Substitutions in a nanobody directed at a heavy-metal-associated domain

The heavy-metal-associated domain-containing protein of Actinomycetes presents a mixed surface, where a helix runs beside the edge of a β-strand. A binder must supply hydrogen-bond partners for exposed backbone and cover small nonpolar side chains, while accommodating the charged groups scattered among them.

Target sequence: MNEVSYKVSGMSCAHCADAITRSLNALPGIDAVAVDIATGTVRVSGSGSAEDIRAAVAEAGYEVVHA

Starting nanobody, 121 residues: QVQLQESGGGLEQPGGSLRLSCATSGVTLSDYDFGWYRQAPGKQRELVATFATDGRRNYADFVEGRFTISRDNAKNTVYLQMNGLRPEDTAVYYCHAERFDARRGILLSYWGQGTQVTVSS

Predicted complex (target, then binder):
């Protein structure tokens, strides 16, 4: 399983996590998503590119930030 | 490690039946909301049916009473019984498992690899 971790700003609640997960699940090649609200961390497994993942997070209203 | 494996797809004639299975490992079935989704070529993946942790079942309108989702905890398997198949049901069918752990603040989403259902004319 190829898992990549992203730090996301602006995520503070379950609704945030749900929105991010729904946006990521719309991408092709996503096998798993884990959103940890307390740390603002999103782990993604599958064949999605970092560019597409960043765009999906932005579409949900949040921003991938530098670690 | 959570894994979902779909099976039971195949070729059927209109009006026929198939039973899809989603074999699970690494999960306690009662802790997860399960769903079946489908994706036809060139279309977005769409919800077919859900089975919530509390036992509630929901179906998309296009199901029109033809499909039934069920769960067998002893076999760690979720099923989709598909009756009255139509050509428009042709798609890859995916099993989905989701859990929100409010205590830890973690939302988990897992997908299977899919099983092909083809309904010929």
């Amino acid at each position: 399983m190829n898992e990549v971790s992203y730090k996301v700003s602006g995520m503070s609640c379950a609704h945030c996590a749900d929105a991010i997960t729904r946006s990521l699940n719309a991408l092709p090649g996503i096998d798993a998503v884990a959103v940890d609200i307390a740390t603002g961390t999103v782990r993604v497994s599958g064949s999605g590119s970092a560019e597409d993942i960043r765009a999906a997070v932005a579409e949900a209203g949040y921003e991938v930030v530098h670690a | 490690q959570v894994q979902l494996q779909e099976s039971g797809g195949g070729l059927e004639q209109p009006g026929g039946s198939l039973r899809l299975s989603c074999a699970t490992s690494g999960v306690t079935l009662s802790d997860y909301d399960f769903g079946w989704y489908r994706q036809a070529p060139g279309k977005q993946r769409e919800l077919v049916a859900t089975f919530a942790t509390d036992g509630r079942r929901n179906y998309a309108d296009f199901v029109e009473g033809r499909f039934t989702i069920s769960r067998d905890n002893a076999k760690n398997t979720v099923y989709l019984q598909m009756n009255g198949l139509r050509p428009e049901d042709t798609a890859v069918y995916y099993c989905h498992a989701e859990r929100f752990d409010a205590r830890r603040g973690i939302l988990l989403s897992y997908w299977g690899q899919g099983t092909q259902v083809t309904v010929s004319s």

Numbering is sequential along each chain and follows no antibody scheme. Every structure and outcome described here is computed, and no binding has been measured.

The starting nanobody engages the target mainly through CDR3. Its Gly105, Leu107, Ser109 and framework Trp111 form backbone hydrogen bonds with target Ile37, Val35, Val33 and Asp31, respectively, as in paired β-strands. Each mutant is compared with the template, meaning the best design so far. Substitutions are always in the nanobody, and lie in CDR3 unless noted.

(1) I106L replaces an isoleucine that rests against target Asp36. The mutant is more likely to bind, by the model, and becomes the template. Leu106 keeps the same contact, and nanobody Trp111 now also packs against target Asp31. Moving the side-chain branch away from the backbone may let the strand settle differently, although the contacts offer no clear explanation.

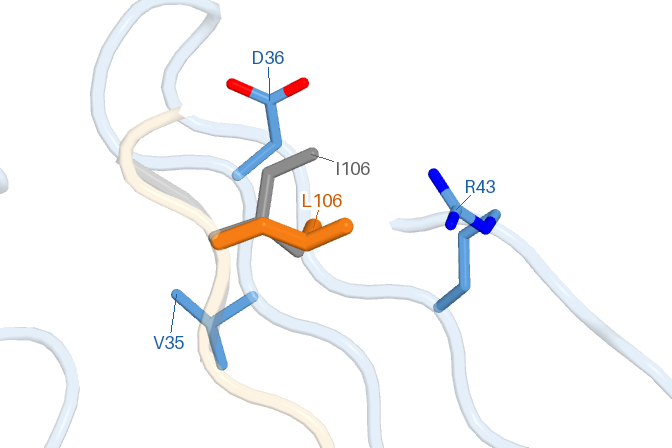
I106L near target Val35, Asp36 and Arg43, with the old side chain in gray, the new one in orange and target residues in blue. The close-ups each come from a single predicted structure, whose polar contacts are dashed; the text counts only contacts that most of the models share.

(2) G105A and S109T alter two residues that pair with the target backbone, at Ile37 and Val33; Ser109 also hydrogen-bonds to target Asn25. The combination is predicted to be strongly deleterious and is dropped. The model no longer places the nanobody reliably. Each substitution adds only a methyl group, which suggests little room or conformational freedom at one or both positions.

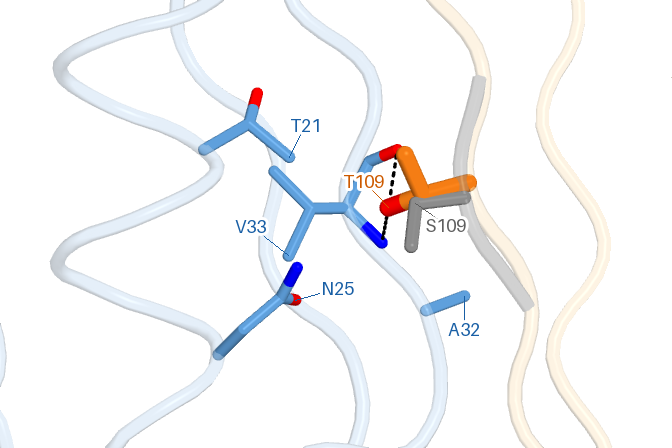
S109T with target Thr21, Asn25, Ala32 and Val33.

(3) L29D changes a CDR1 residue with no stable target contact, and L106I restores the isoleucine beside target Asp36. This pair is expected to hurt, so the template stands. Asp29 stays off the target and Ile106 keeps its contact, but the salt bridge from nanobody Glu98 to target Arg22 disappears. Undoing the first substitution plausibly contributes, though the new CDR1 charge may too.

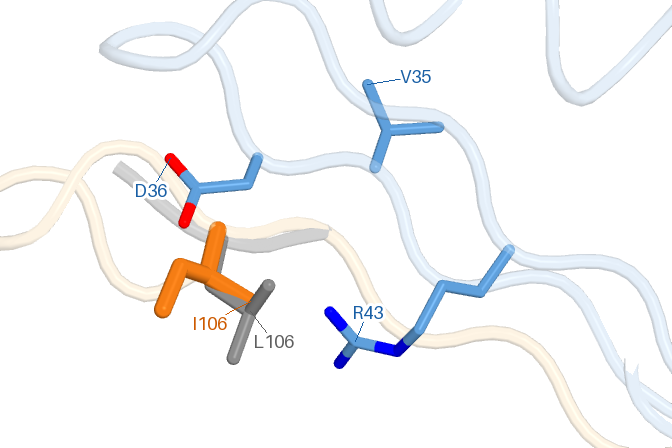
L106I beside target Val35, Asp36 and Arg43.

(4) G105E adds an acidic side chain to a glycine that bonds to target Ile37 through its backbone. By the model, the mutant is less likely to bind, and it is not retained. Glu105 preserves the hydrogen bond and even packs against Ile37. A carboxylate may be poorly suited to this nonpolar neighbor, with target Asp36 also close by.

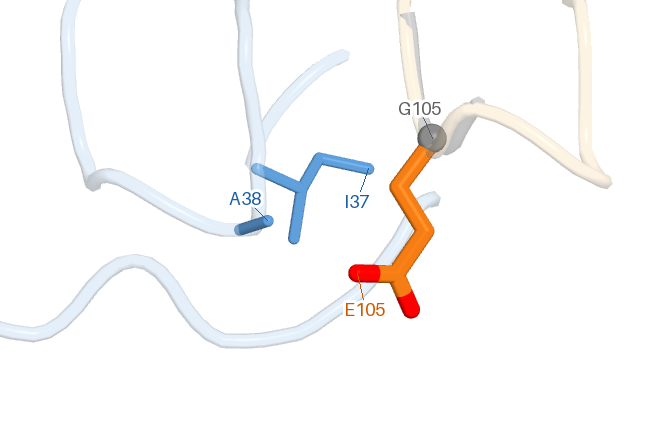
G105E next to target Ile37 and Ala38.

(5) E98K reverses a charge that bridges to target Arg22 but lies near the like-charged Asp18. L106Q makes the residue against target Asp36 polar. Together they are predicted to be neutral, leaving the template unchanged. Lys98 forms a salt bridge with Asp18, and Gln106 still packs against Asp36. One ion pair may simply replace another, or the two substitutions may offset each other.

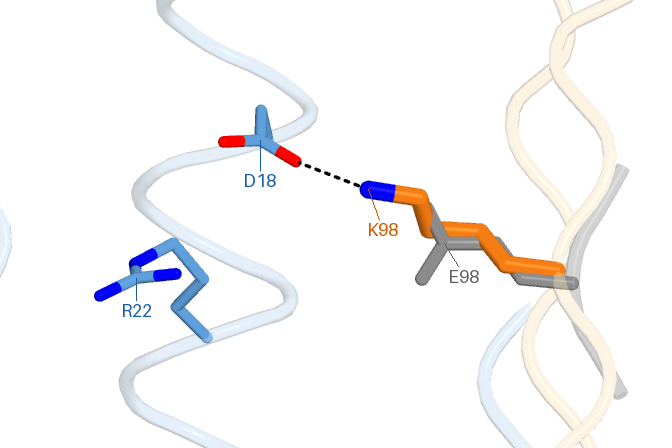
E98K with target Asp18 and Arg22.

(6) Y32W enlarges a CDR1 aromatic that has no persistent target contact, while G105L replaces the glycine paired with target Ile37. The prediction is beneficial, and both substitutions enter the template. Trp32 remains off the target, whereas Leu105 keeps the backbone bond and packs against Ile37. A nonpolar group may suit that spot better than glutamate does, but an indirect contribution from Trp32 cannot be excluded.

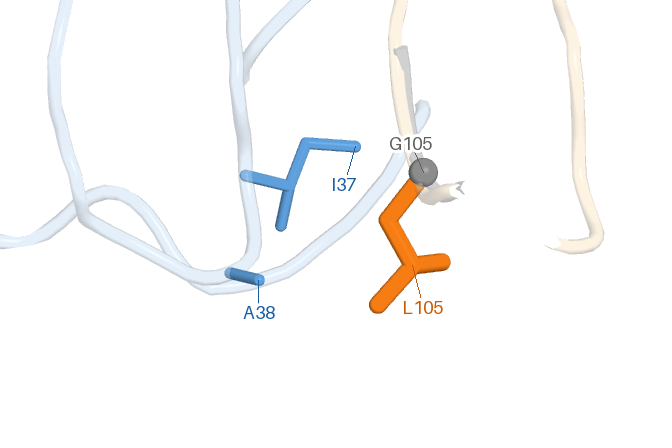
G105L alongside target Ile37 and Ala38.

(7) E98L removes the charge near target Asp18 and Arg22, L106I changes the residue against target Asp36, and L108F enlarges the one against target Ala34. The three together are expected to help and are carried forward. Leu98 has no lasting target contact, Ile106 and Phe108 keep their predecessors' partners, and Leu105 loses its packing on Ile37. Relief of repulsion from Asp18 or fuller coverage of Ala34 could account for the gain. Neither is isolated, but the salt bridge at position 98 appears dispensable.

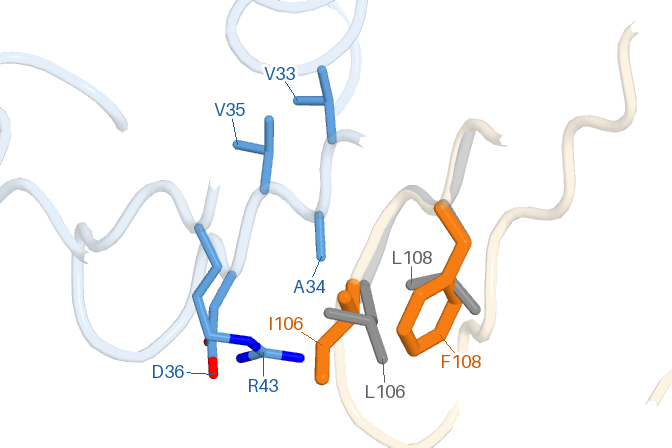
L106I and L108F along target Val33 to Asp36, with Arg43.

(8) L107I, S109G and Y110W affect three strand residues. Leu107 packs against target Ala17 and Asp18 and pairs with Val35, Ser109 bonds to target Asn25 and Val33, and Tyr110 covers target Ala32. This mutant is far less likely to bind, by the model, and is discarded. No dependable binding geometry emerges. Reshaping the leucine, deleting the serine hydroxyl and enlarging the ring could each disturb the fit.

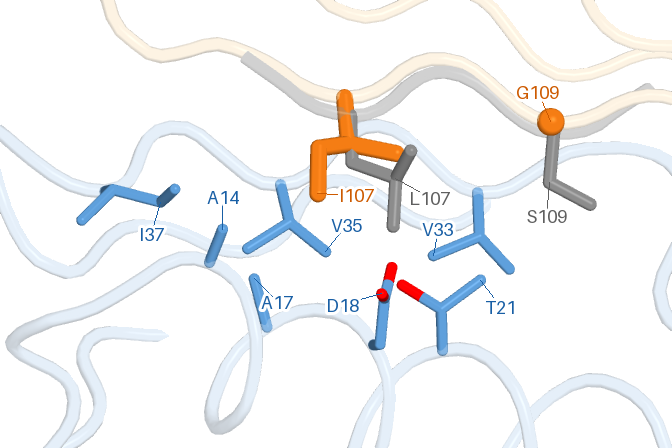
L107I and S109G with target Ala17, Asp18, Thr21, Val33 and Val35.

(9) A102R introduces a charge at a position with no consistent target contact, and F108L returns leucine to the site over target Ala34. No appreciable change is predicted, and the template is kept. Arg102 finds no steady partner, while Leu108 packs against Ala34. Unless the effects cancel, leucine serves about as well as phenylalanine, which argues against crediting the ring for the gain in mutant 7.

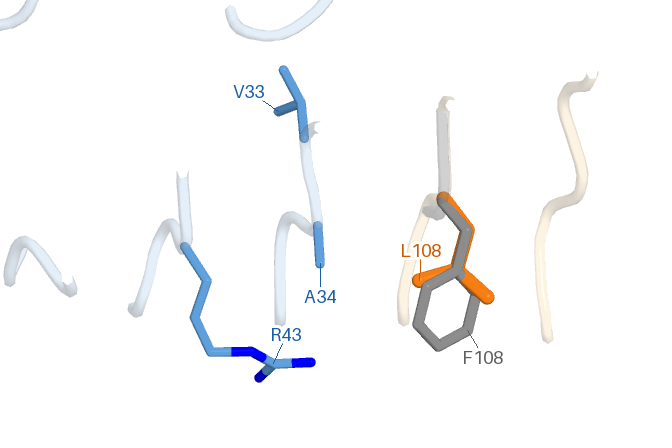
F108L near target Val33, Ala34 and Arg43.

(10) Y110G removes the side chain that lies against target Ala32. This single substitution is expected to hurt severely and is rejected. The model cannot settle on a complex. Glycine both uncovers Ala32 and makes the backbone more flexible, so tyrosine probably contributes packing, strand stability or both.

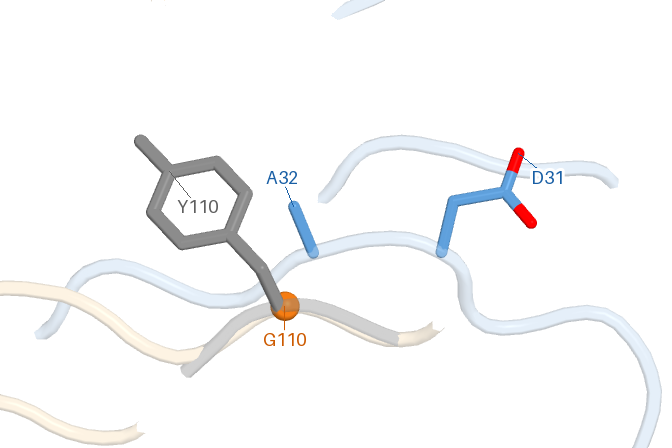
Y110G laid onto the template's pose, with target Asp31 and Ala32.

(11) L105T replaces the leucine paired with target Ile37, and L107W replaces the one that pairs with target Val35 and contacts Ala17 and Asp18. The model rates the pair as highly deleterious, so neither is adopted. The nanobody's placement becomes uncertain. An indole may be too large for the space between helix and strand, although Thr105 could also be responsible.

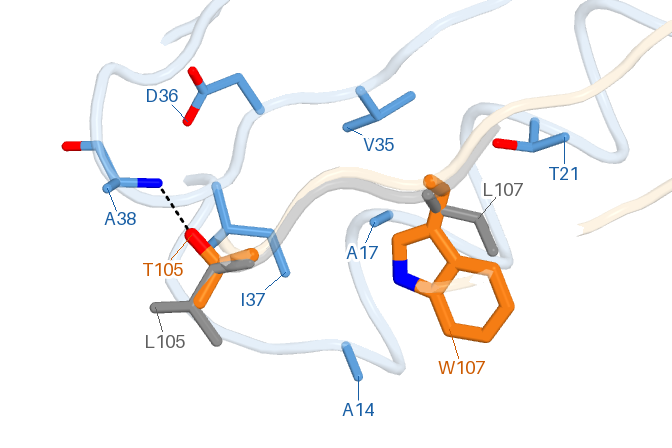
L107W and L105T with target Ala17, Thr21, Val35 and Ile37.

(12) L105F and F108I change the residues that meet target Ile37 and Ala34, respectively. Binding becomes much less likely, by the model, and the template stays. Phe105 keeps the backbone bond and packs against Ile37, but Ile108 only grazes Val33 and Ala34. Target Asn25 also loses two hydrogen bonds, one from nanobody Ser109 and one from framework Arg45 to its backbone. Either substitution may shift the strand enough to loosen this end of the interface.

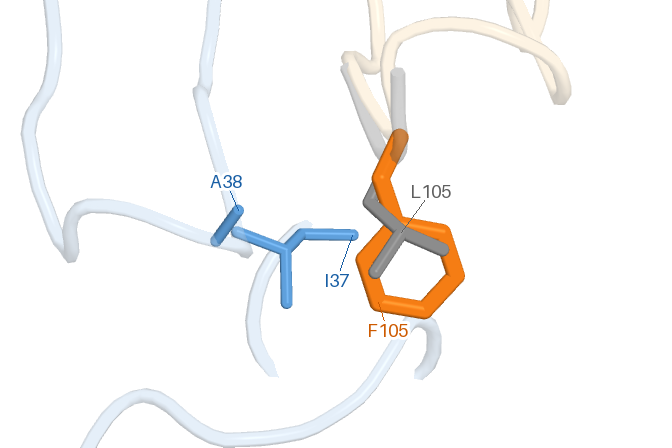
L105F beside target Ile37 and Ala38.

(13) F108Y adds a hydroxyl to the ring that covers target Ala34. The predicted effect is neutral, and Phe108 remains in the template. Tyr108 makes the same contact. The ring presumably does the packing, while the hydroxyl neither gains a partner nor gets in the way.

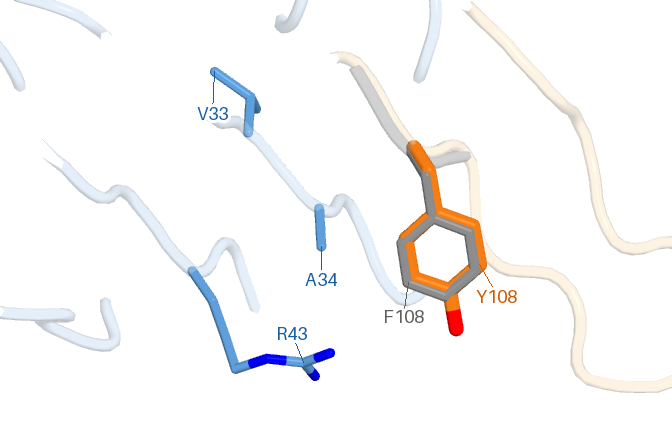
F108Y with target Val33, Ala34 and Arg43.

(14) R104M replaces an arginine that brushes target Asp36 and Ala38, and I106V shortens the side chain against Asp36. L107P alters the leucine that contacts the target helix and pairs with Val35. The set is expected to hurt greatly and is not kept. No reliable complex is obtained. Proline is the likeliest cause, since it lacks the amide hydrogen used in strand pairing, but its effect is not separated from the others.

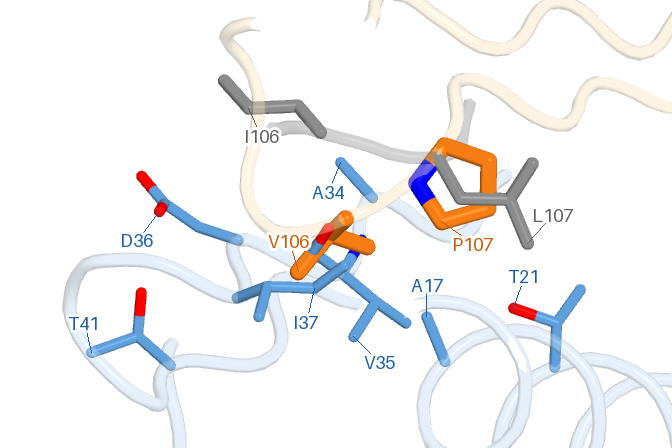
L107P and I106V superimposed on the template's pose, near target Ala17, Thr21, Val35 and Asp36.

(15) L105D, F108A and S109R change the partners of target Ile37, of Ala34, and of Asn25 and Val33, respectively. A strongly deleterious effect is predicted, and the template is unaltered. The model finds no convincing arrangement of the two chains. An acid beside Ile37, reduced coverage of Ala34 and a long cation in place of serine are all plausible causes.

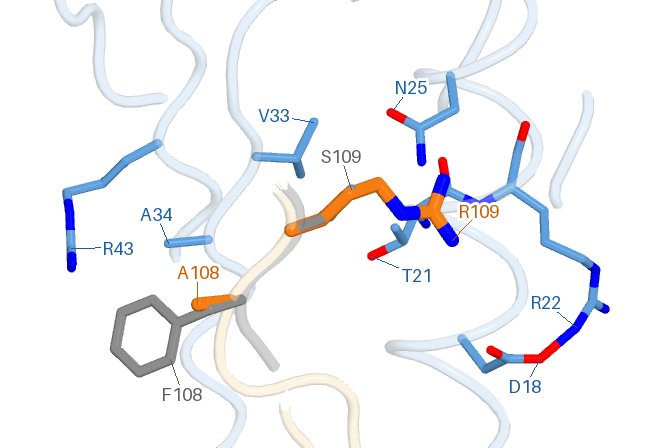
S109R and F108A placed on the template's pose, with target Thr21, Arg22, Asn25, Val33 and Ala34.

(16) L105V shortens the residue whose backbone bonds to target Ile37. The mutant is much less likely to bind, by the model, and is set aside. Its binding mode is poorly defined. Because glycine is tolerated here in earlier templates, lost bulk is an unlikely explanation. Valine's branch next to the backbone may instead hinder the loop conformation, as threonine's might in mutant 11.

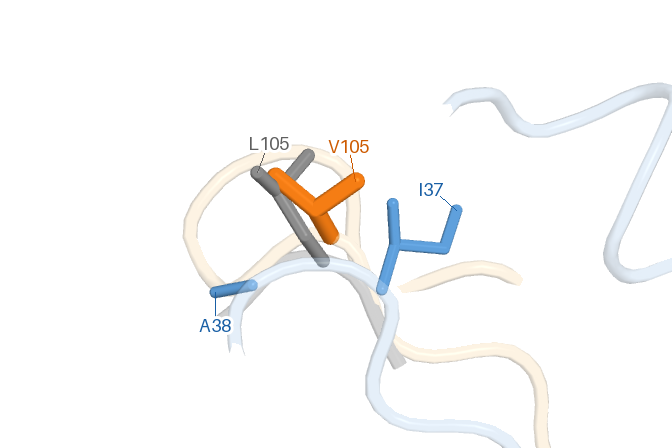
L105V near target Ile37 and Ala38.

(17) L107V shortens the side chain against target Ala17 and Asp18, and S109H replaces the serine that bonds to target Asn25. These substitutions are expected to hurt substantially and are not carried forward. Both backbone bonds survive, but Val107 no longer reaches the helix, and His109 packs against target Thr21 without bonding to Asn25. Nanobody Phe100 leaves target Ile37, Arg45 moves from the backbone of target Asn25 to that of Ile30, and Trp111 gains contacts with target Ala32 and Val33. The nanobody appears to shift, suggesting that strand pairing cannot make up for lost helix contacts.

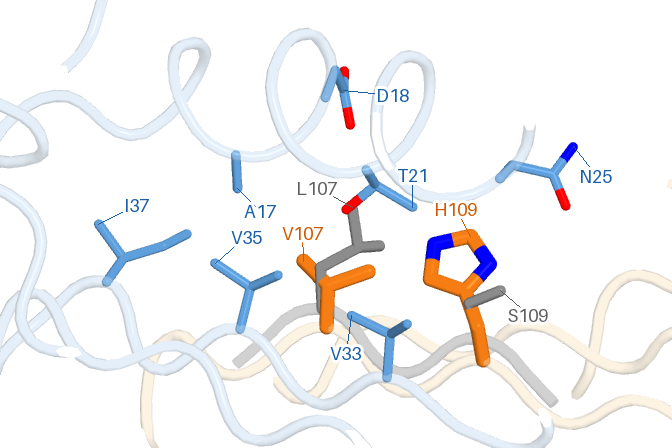
L107V and S109H with target Ala17, Asp18, Thr21, Asn25, Val33 and Val35.

(18) F100Y adds a hydroxyl to the ring against target Ala14 and Ile37, I106T makes the contact with target Asp36 polar, and S109K replaces the serine bonded to target Asn25 and Val33. The mutant is predicted to be markedly deleterious and is discarded. The model yields no trustworthy complex. Lysine may crowd the serine site, or the new ring hydroxyl may be poorly accommodated among nonpolar residues.

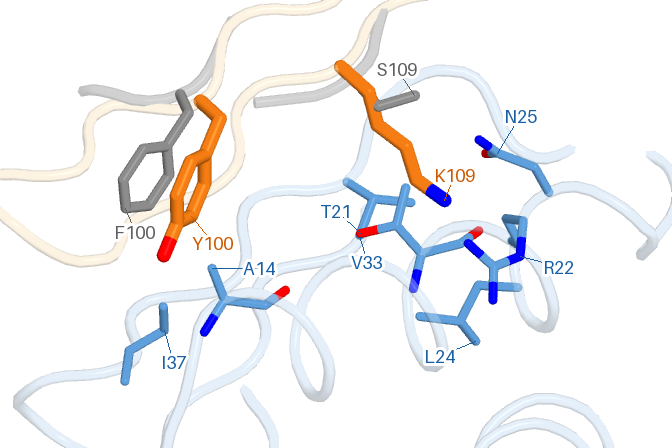
S109K and F100Y overlaid on the template's pose, with target Ala14, Thr21, Asn25, Val33 and Ile37.

The best design overall is mutant 7, which differs from the start by Y32W, E98L, G105L and L108F. By the model, it is far more likely to bind than the starting nanobody, and its interface is predicted with confidence.

Final sequence: QVQLQESGGGLEQPGGSLRLSCATSGVTLSDWDFGWYRQAPGKQRELVATFATDGRRNYADFVEGRFTISRDNAKNTVYLQMNGLRPEDTAVYYCHALRFDARRLILFSYWGQGTQVTVSS

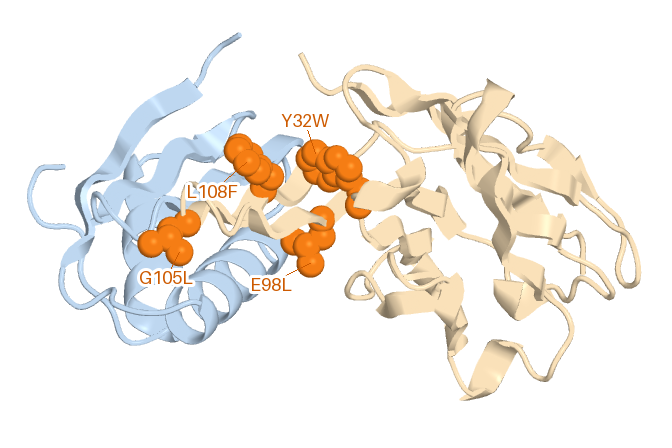
The final complex, with the target in pale blue, the nanobody in pale orange and side chains that differ from the start as orange spheres.

For this target, the predictions favor a binder strand that pairs with Ile37, Val35, Val33 and Asp31 through nanobody positions 105, 107, 109 and 111. Leu107 reaches the target helix, and the small Ser109 joins Trp111 and Arg45 in hydrogen bonding to target Asn25. Every mutant altering position 107 or 109 fares far worse in the model, although each carries other substitutions as well. Nonpolar coverage comes from Phe100 on target Ala14 and Ile37, Tyr110 on target Ala32, and phenylalanine, tyrosine or leucine at 108 on target Ala34.

Position 105 accepts leucine or glycine. Position 106 accommodates leucine or isoleucine, and possibly glutamine, and position 98 appears to need no charge. The clearest substitutions to avoid, each tested alone, are glycine at 110 and valine or glutamate at 105. With less certainty, the predictions also disfavor reshaping Leu107, enlarging Ser109, or placing isoleucine or alanine at 108.